Scientist: How does a nanobody grip a site that mixes greasy side chains, exposed backbone and charges of both signs? That is the problem on the guanine nucleotide exchange factor MSS4 homolog from Hymenoptera.

The target sequence: MSTNIIELKKDTEGKNKDKIYCSFCPSKMLNAGAARLINMDFALPYIHSKAEDKANQSETISAYWLIEDMYTFENIGVSHTVGNVKYLACADCERGPVGWHDLSTKKSYVASCRVKYE

The starting nanobody: EVQLVESGGGLVQPGGSLRLSCAASGFTISESFMHWVRQAPGKGLEWIGRIRKDGRTDYAPSLKSLVTISRDNSKNTLYLQMNSLRAEDTATYYCVRGYFLNPPDDDSHWGQGTTVTVSS

Colleague: It starts by dividing the work between loops. In its CDR3, Y99, F100 and L101 cover largely nonpolar surface, while D105 and D107 pair with target K86 and K106. In its CDR2, R52, K53 and R56 meet the target acids E74 and D92. Numbering runs sequentially along each chain and follows no antibody scheme. All structures and binding changes here are computed, not measured.

Scientist: What does F to W at position 33, in CDR1, do?

Colleague: It is predicted to be advantageous and becomes the working design. The phenylalanine only grazes target E74, N75 and I76. Tryptophan rests against target F73 and I76 and hydrogen-bonds to the E74 backbone. Its larger ring and added donor plausibly outweigh the lost contact between binder F100 and target L88.

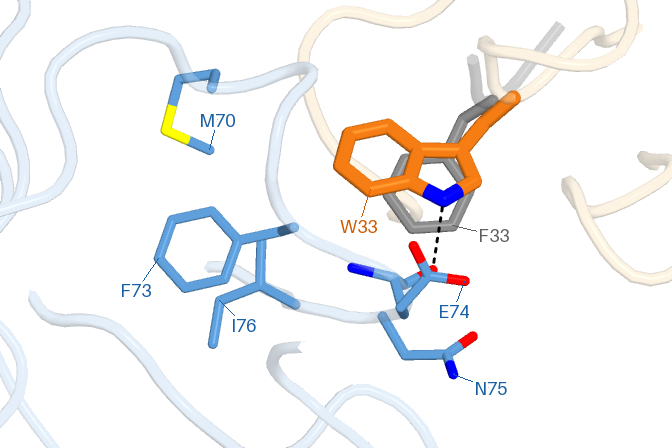
F to W at position 33, with the old side chain gray, the new one orange, and target residues including F73, E74 and I76 blue. These views use one predicted model apiece and draw its polar contacts as dashes; a bond that most other predictions lack is treated as absent in the text.

Scientist: And N to Y at position 102 with D to Q at position 107, both in CDR3?

Colleague: That variant scores far below the working design. Binder N102 hydrogen-bonds to the backbone of target V78, whereas tyrosine finds no lasting partner. Glutamine bonds to target H101 and still touches target K106, but cannot keep the aspartate's salt bridge. Either loss could matter.

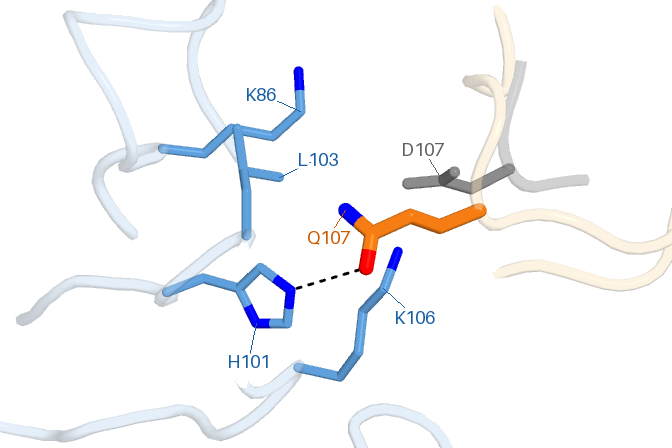
D to Q at position 107, near target K86, H101 and K106.

Scientist: What about L to R at position 101, in the same loop?

Colleague: Binding is predicted to be weaker, so leucine stays. It lies against target N75, I76 and A91 and pairs its backbone with that of I76. In this variant arginine holds none of those contacts, which probably accounts for the decline.

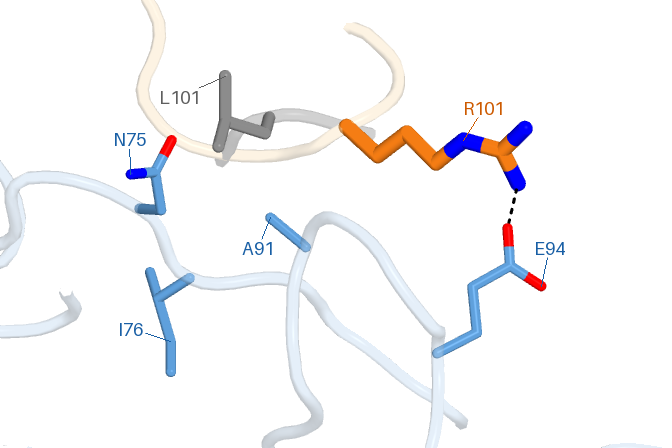
L to R at position 101, with target N75, I76, A91 and E94.

Scientist: How does E to D at position 31 fare alongside R to F at position 50?

Colleague: The pair is predicted to be very damaging. In CDR1, either acid only brushes target Y71. In CDR2, phenylalanine loses the arginine's faint contact with target A91 and removes a positive charge. Such small contact changes do not explain so large a drop.

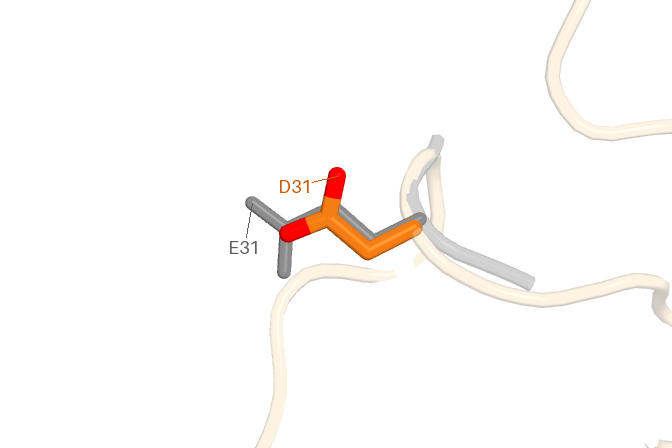
E to D at position 31, with no target residue close enough to draw.

Scientist: Suppose CDR3 takes G to P at position 98 and D to P at position 106?

Colleague: This scores above the working design, and both replacements carry forward. Position 98 still only skims target Y71, and position 106 has no stable contact. Elsewhere, binder N102 gains a backbone-to-backbone hydrogen bond with target V78, while binder D105 loses its salt bridge to target K86. Proline restricts backbone motion, so the pair may steady a useful loop shape.

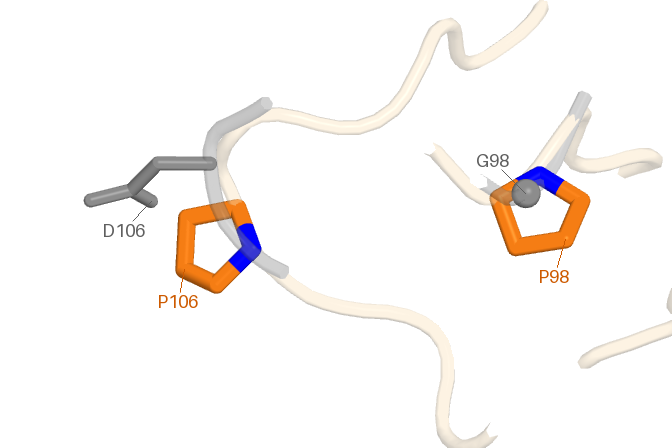
G to P at position 98 and D to P at position 106, with no target residue near enough to show.

Scientist: Then what happens with P to A at position 98 alone?

Colleague: The variant is predicted to bind much more weakly. Alanine gains a backbone hydrogen bond to target Y71, but other packing shifts: binder Y99 leaves target H101, binder L101 leaves target I76, and binder W33 trades target A91 for I76. This suggests that the proline helps by positioning its neighbors.

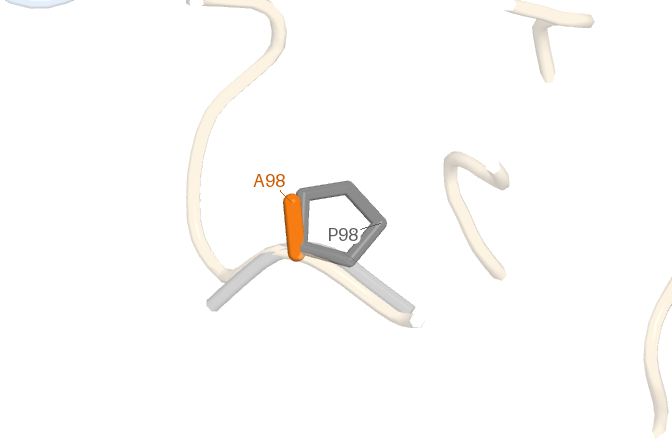
P to A at position 98, with no target residue within drawing range.

Scientist: What of R to W at position 97, F to E at position 100 and H to I at position 109?

Colleague: Together these CDR3 replacements score far below the working design. Beforehand, binder R97 leans on target Y71, binder H109 grazes it, and binder F100 sits among target M70, V78, K86 and H101. The variant cannot be placed reliably, so its contacts are unknown. Burying a carboxylate in place of that ring could be costly, but its effect is not isolated.

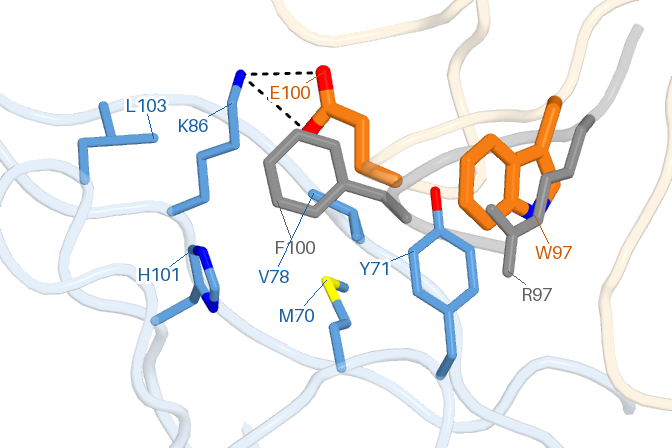
F to E at position 100 and R to W at position 97, with target M70, Y71, V78 and K86.

Scientist: How about D to S at position 54, in CDR2, with L to R at position 101?

Colleague: The prediction is weaker binding. Position 54 has no steady partner either way. Where leucine touches target F73 and I76, arginine now hydrogen-bonds to the target backbone at M70, F73 and I76. However, binder R52 and K53 lose hydrogen bonds to target N75 and Y71 respectively, perhaps offsetting that gain.

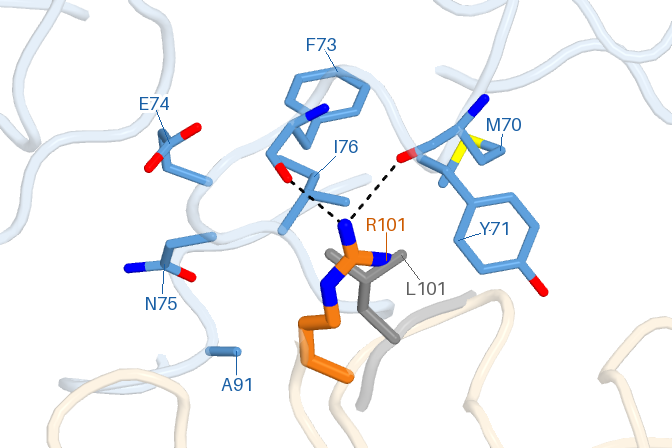
L to R at position 101, among target M70, F73, I76 and A91.

Scientist: And those same two replacements plus I to V at position 29, in CDR1?

Colleague: That also scores below the working design. Neither residue at position 29 engages the target. Binder R101 makes the same backbone bonds, but the CDR2 losses recur, and binder K53 also releases the backbone of target F73.

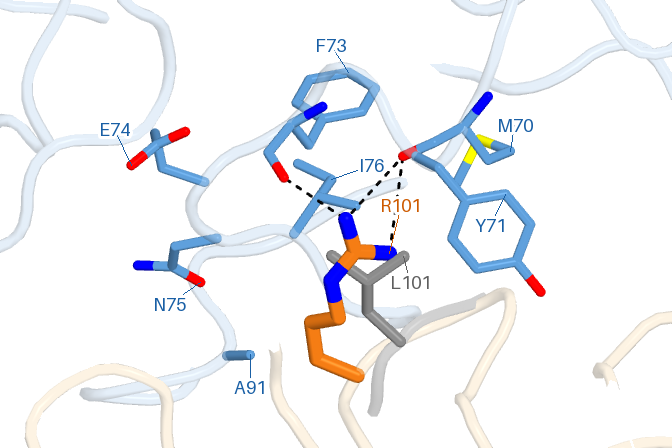
L to R at position 101, beside target M70, Y71, F73 and I76.

Scientist: What if it is just I to V at position 29 and L to R at position 101?

Colleague: This too is predicted to be damaging. Arginine bonds to the target backbone and lies against F73 and I76, and binder H109 gains a hydrogen bond to target Y71. Binder R52 and K53 still lose their hydrogen bonds, so those losses do not require the serine at position 54.

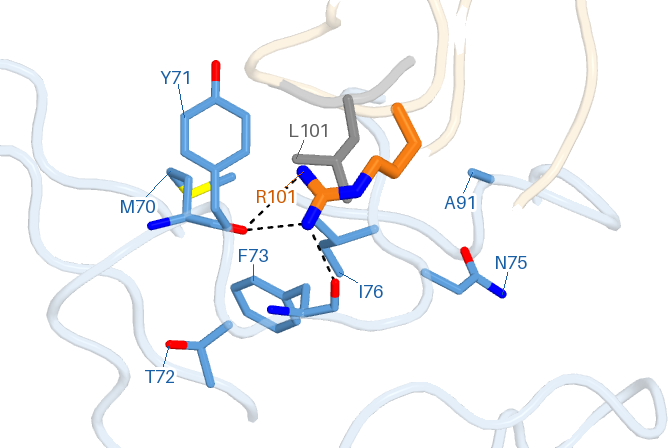
L to R at position 101, with target M70, T72, F73 and I76.

Scientist: Consider K to R at position 53, P to T at position 98 and L to I at position 101.

Colleague: Much weaker binding is predicted, with no dependable placement on the target. The replacements alter the lysine that pairs with target E74, the CDR3 proline, and the leucine against target F73 and I76. Two preserve chemical character, but all change shape, and the blame cannot be divided.

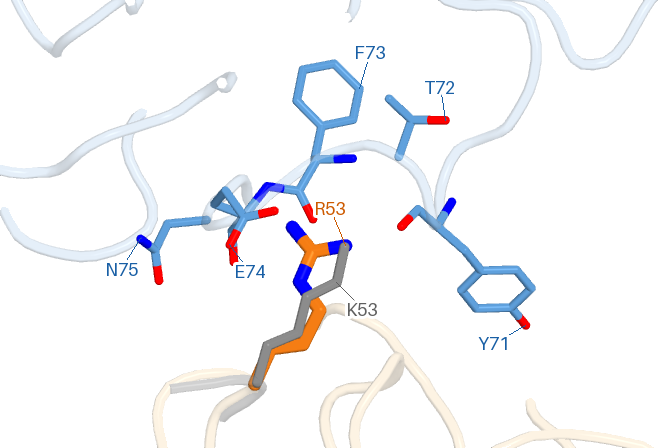
K to R at position 53, with the variant laid onto the earlier design's pose near target Y71, F73 and E74.

Scientist: Within CDR2, what about K to Y at position 53 and R to K at position 56?

Colleague: The variant scores far below the working design. Binder K53 and R56 form salt bridges with target E74 and D92 respectively. Tyrosine removes one charge, and lysine shortens the reach of the other. Poorer charge pairing is a reasonable guess, though the new arrangement is too uncertain to confirm it.

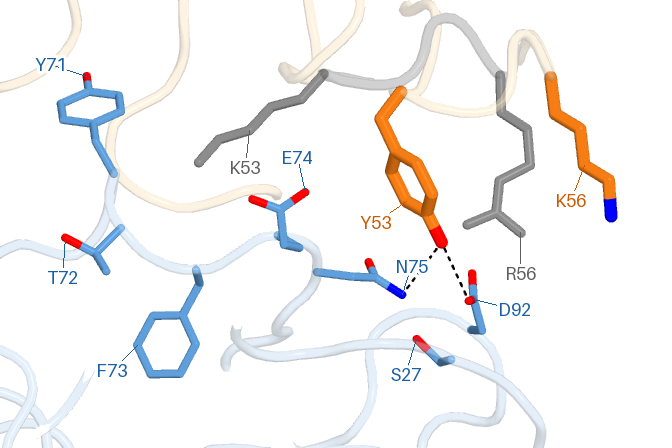
K to Y at position 53 and R to K at position 56, with target E74, N75 and D92.

Scientist: What follows from S to D at position 32, in CDR1, with F to S at position 100?

Colleague: They are predicted to be severely damaging. Aspartate makes fuller contact with target Y71, but the serine at position 100 only skims the surface around target M70 and V78 that phenylalanine covers. Binder Y99 also slips off target Y71. Losing the ring's bulk is the likeliest cause.

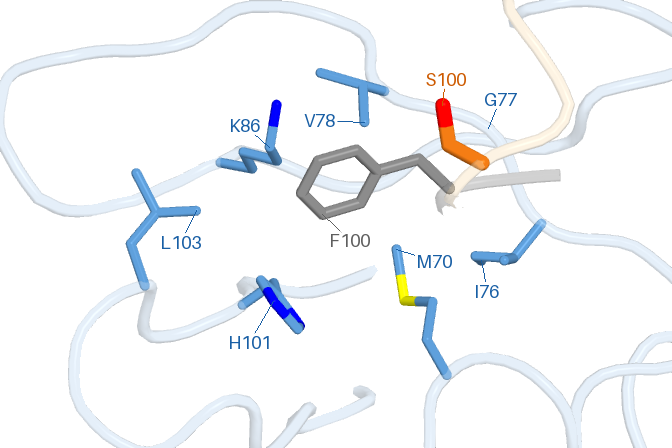
F to S at position 100, facing target M70, V78, K86 and H101.

Scientist: And S to I at position 32 with Y to G at position 99?

Colleague: That is predicted to bind far more weakly. Isoleucine settles against target Y71, and binder R97 and P98 gain hydrogen bonds to it. Glycine, though, has no side chain to cover target M70, Y71 and H101 as tyrosine does. The added bonds apparently cannot replace that aromatic surface.

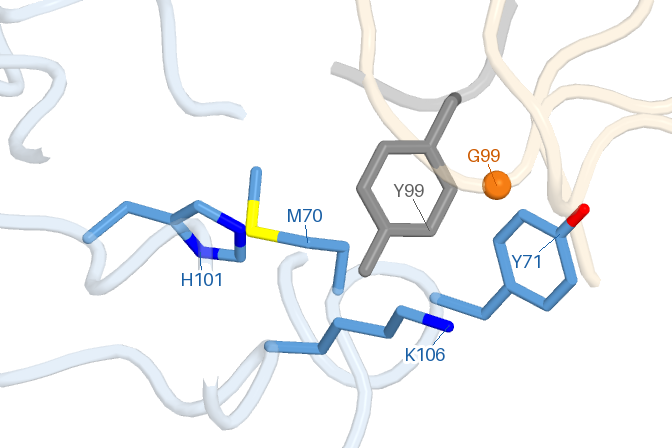
Y to G at position 99, with target M70, Y71, H101 and K106.

Scientist: What about D to S at position 54, L to R at position 101 and P to G at position 103?

Colleague: This variant is predicted to bind more tightly, and all three enter the working design. Arginine keeps leucine's contacts with target F73 and I76, adds A91, and bonds to the target backbone at M70, F73 and I76. Binder R52 trades its hydrogen bond to target N75 for one to the D92 backbone, while binder W33 loses its bond to target E74.

Neither binder S54 nor G103 has a steady contact, and the old proline only grazes target V78. Yet the other two replacements without glycine score below the same working design, so glycine makes the difference in this setting. Its flexibility may let CDR3 seat the arginine with less strain.

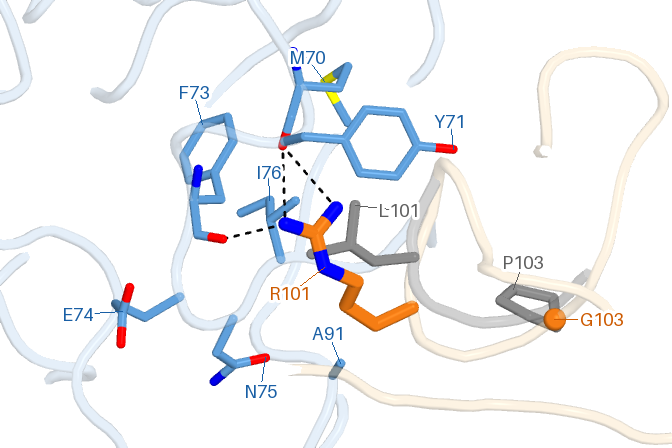
L to R at position 101 and P to G at position 103, with target M70, F73, I76 and A91.

Scientist: From there, what of Y to E at position 99, R to I at position 101 and N to D at position 102?

Colleague: The result scores far below the working design, and the binder shifts on the target. Glutamate gains a salt bridge to target K106 but gives up the tyrosine's packing. Isoleucine touches target M70, Y71 and I76 without the arginine's hydrogen bonds, while aspartate keeps the bond to target V78. A new charge pair seems poor compensation.

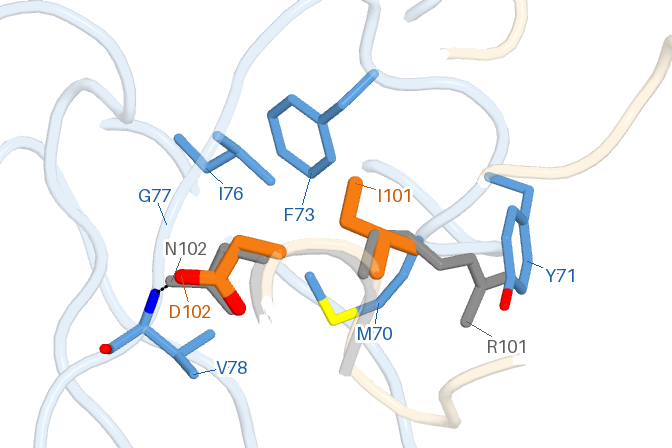
R to I at position 101 and N to D at position 102, with the old binder laid onto the new pose near target M70, I76 and V78.

Scientist: How does P to W at position 98 do by itself?

Colleague: It is predicted to be highly damaging. Proline makes only glancing contact with target Y71, and the tryptophan variant has no trustworthy docked position. Since small alanine also fares badly, lost backbone restraint is a plausible shared cause, possibly compounded here by bulk.

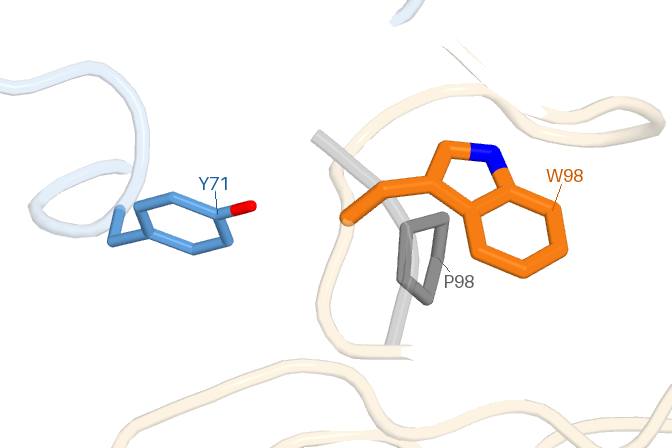
P to W at position 98, next to target Y71.

Scientist: And K to Y at position 53 together with Y to W at position 99?

Colleague: Predicted binding is much weaker. Tryptophan retains the contacts with target M70, Y71 and H101 and adds K106. The tyrosine at position 53, however, merely brushes target E74, where lysine forms a salt bridge. That points toward the lost charge, without clearing the tryptophan.

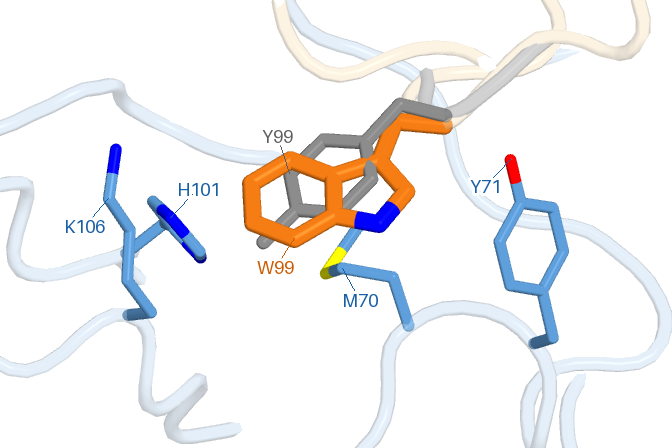
Y to W at position 99, among target M70, Y71, H101 and K106.

Scientist: What about W to F at position 33 with R to F at position 101?

Colleague: It scores far below the working design. Position 33 moves from target A91 and D92 to E74. Phenylalanine at position 101 keeps only target A91, losing every hydrogen bond the arginine makes, and binder F100 loses target G77 and L88. Hydrophobic bulk alone appears insufficient here.

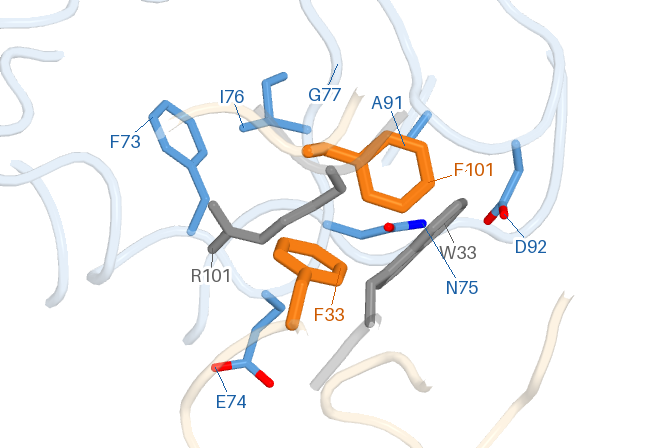
R to F at position 101 and W to F at position 33, with target E74, I76, A91 and D92.

Scientist: Which design comes out best overall?

Colleague: The one carrying W33, S54, P98, R101, G103 and P106. It scores far above the start, and its interface is predicted with confidence.

Its sequence: EVQLVESGGGLVQPGGSLRLSCAASGFTISESWMHWVRQAPGKGLEWIGRIRKSGRTDYAPSLKSLVTISRDNSKNTLYLQMNSLRAEDTATYYCVRPYFRNGPDPDSHWGQGTTVTVSS

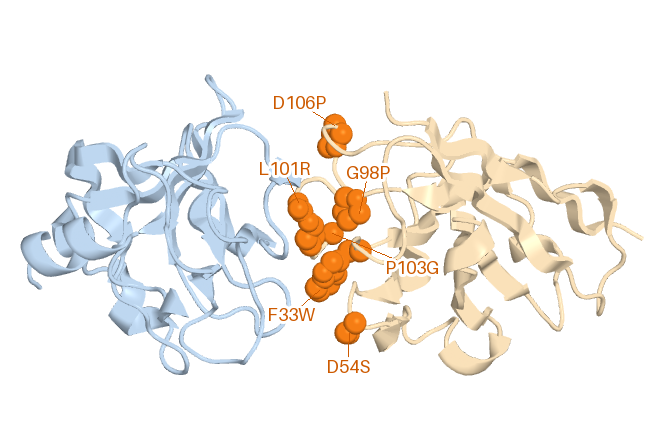
The whole final complex, with the target pale blue, the binder pale orange, and side chains that differ from the start as orange spheres.

Scientist: So what does this target want from a binder?

Colleague: The predictions favor an aromatic center in CDR3, with binder Y99 over target M70 and Y71, and binder F100 against target V78, K86 and L88. Beside it they favor hydrogen bonds to exposed target backbone, from binder R101 to target M70, F73 and I76, and from binder N102 to target V78. In CDR1, tryptophan is preferred to phenylalanine at position 33. Complementary charges complete the site: binder R52, K53 and D107 pair with target D92, E74 and K106 respectively.

Loop shape seems to matter too. Proline is favored at position 98, and arginine at position 101 is part of a predicted gain only alongside glycine at position 103. The predictions argue against replacing that proline, putting small or acidic residues at positions 99 and 100, or removing the charges at positions 53 and 107, though the last two lessons rest on combined replacements.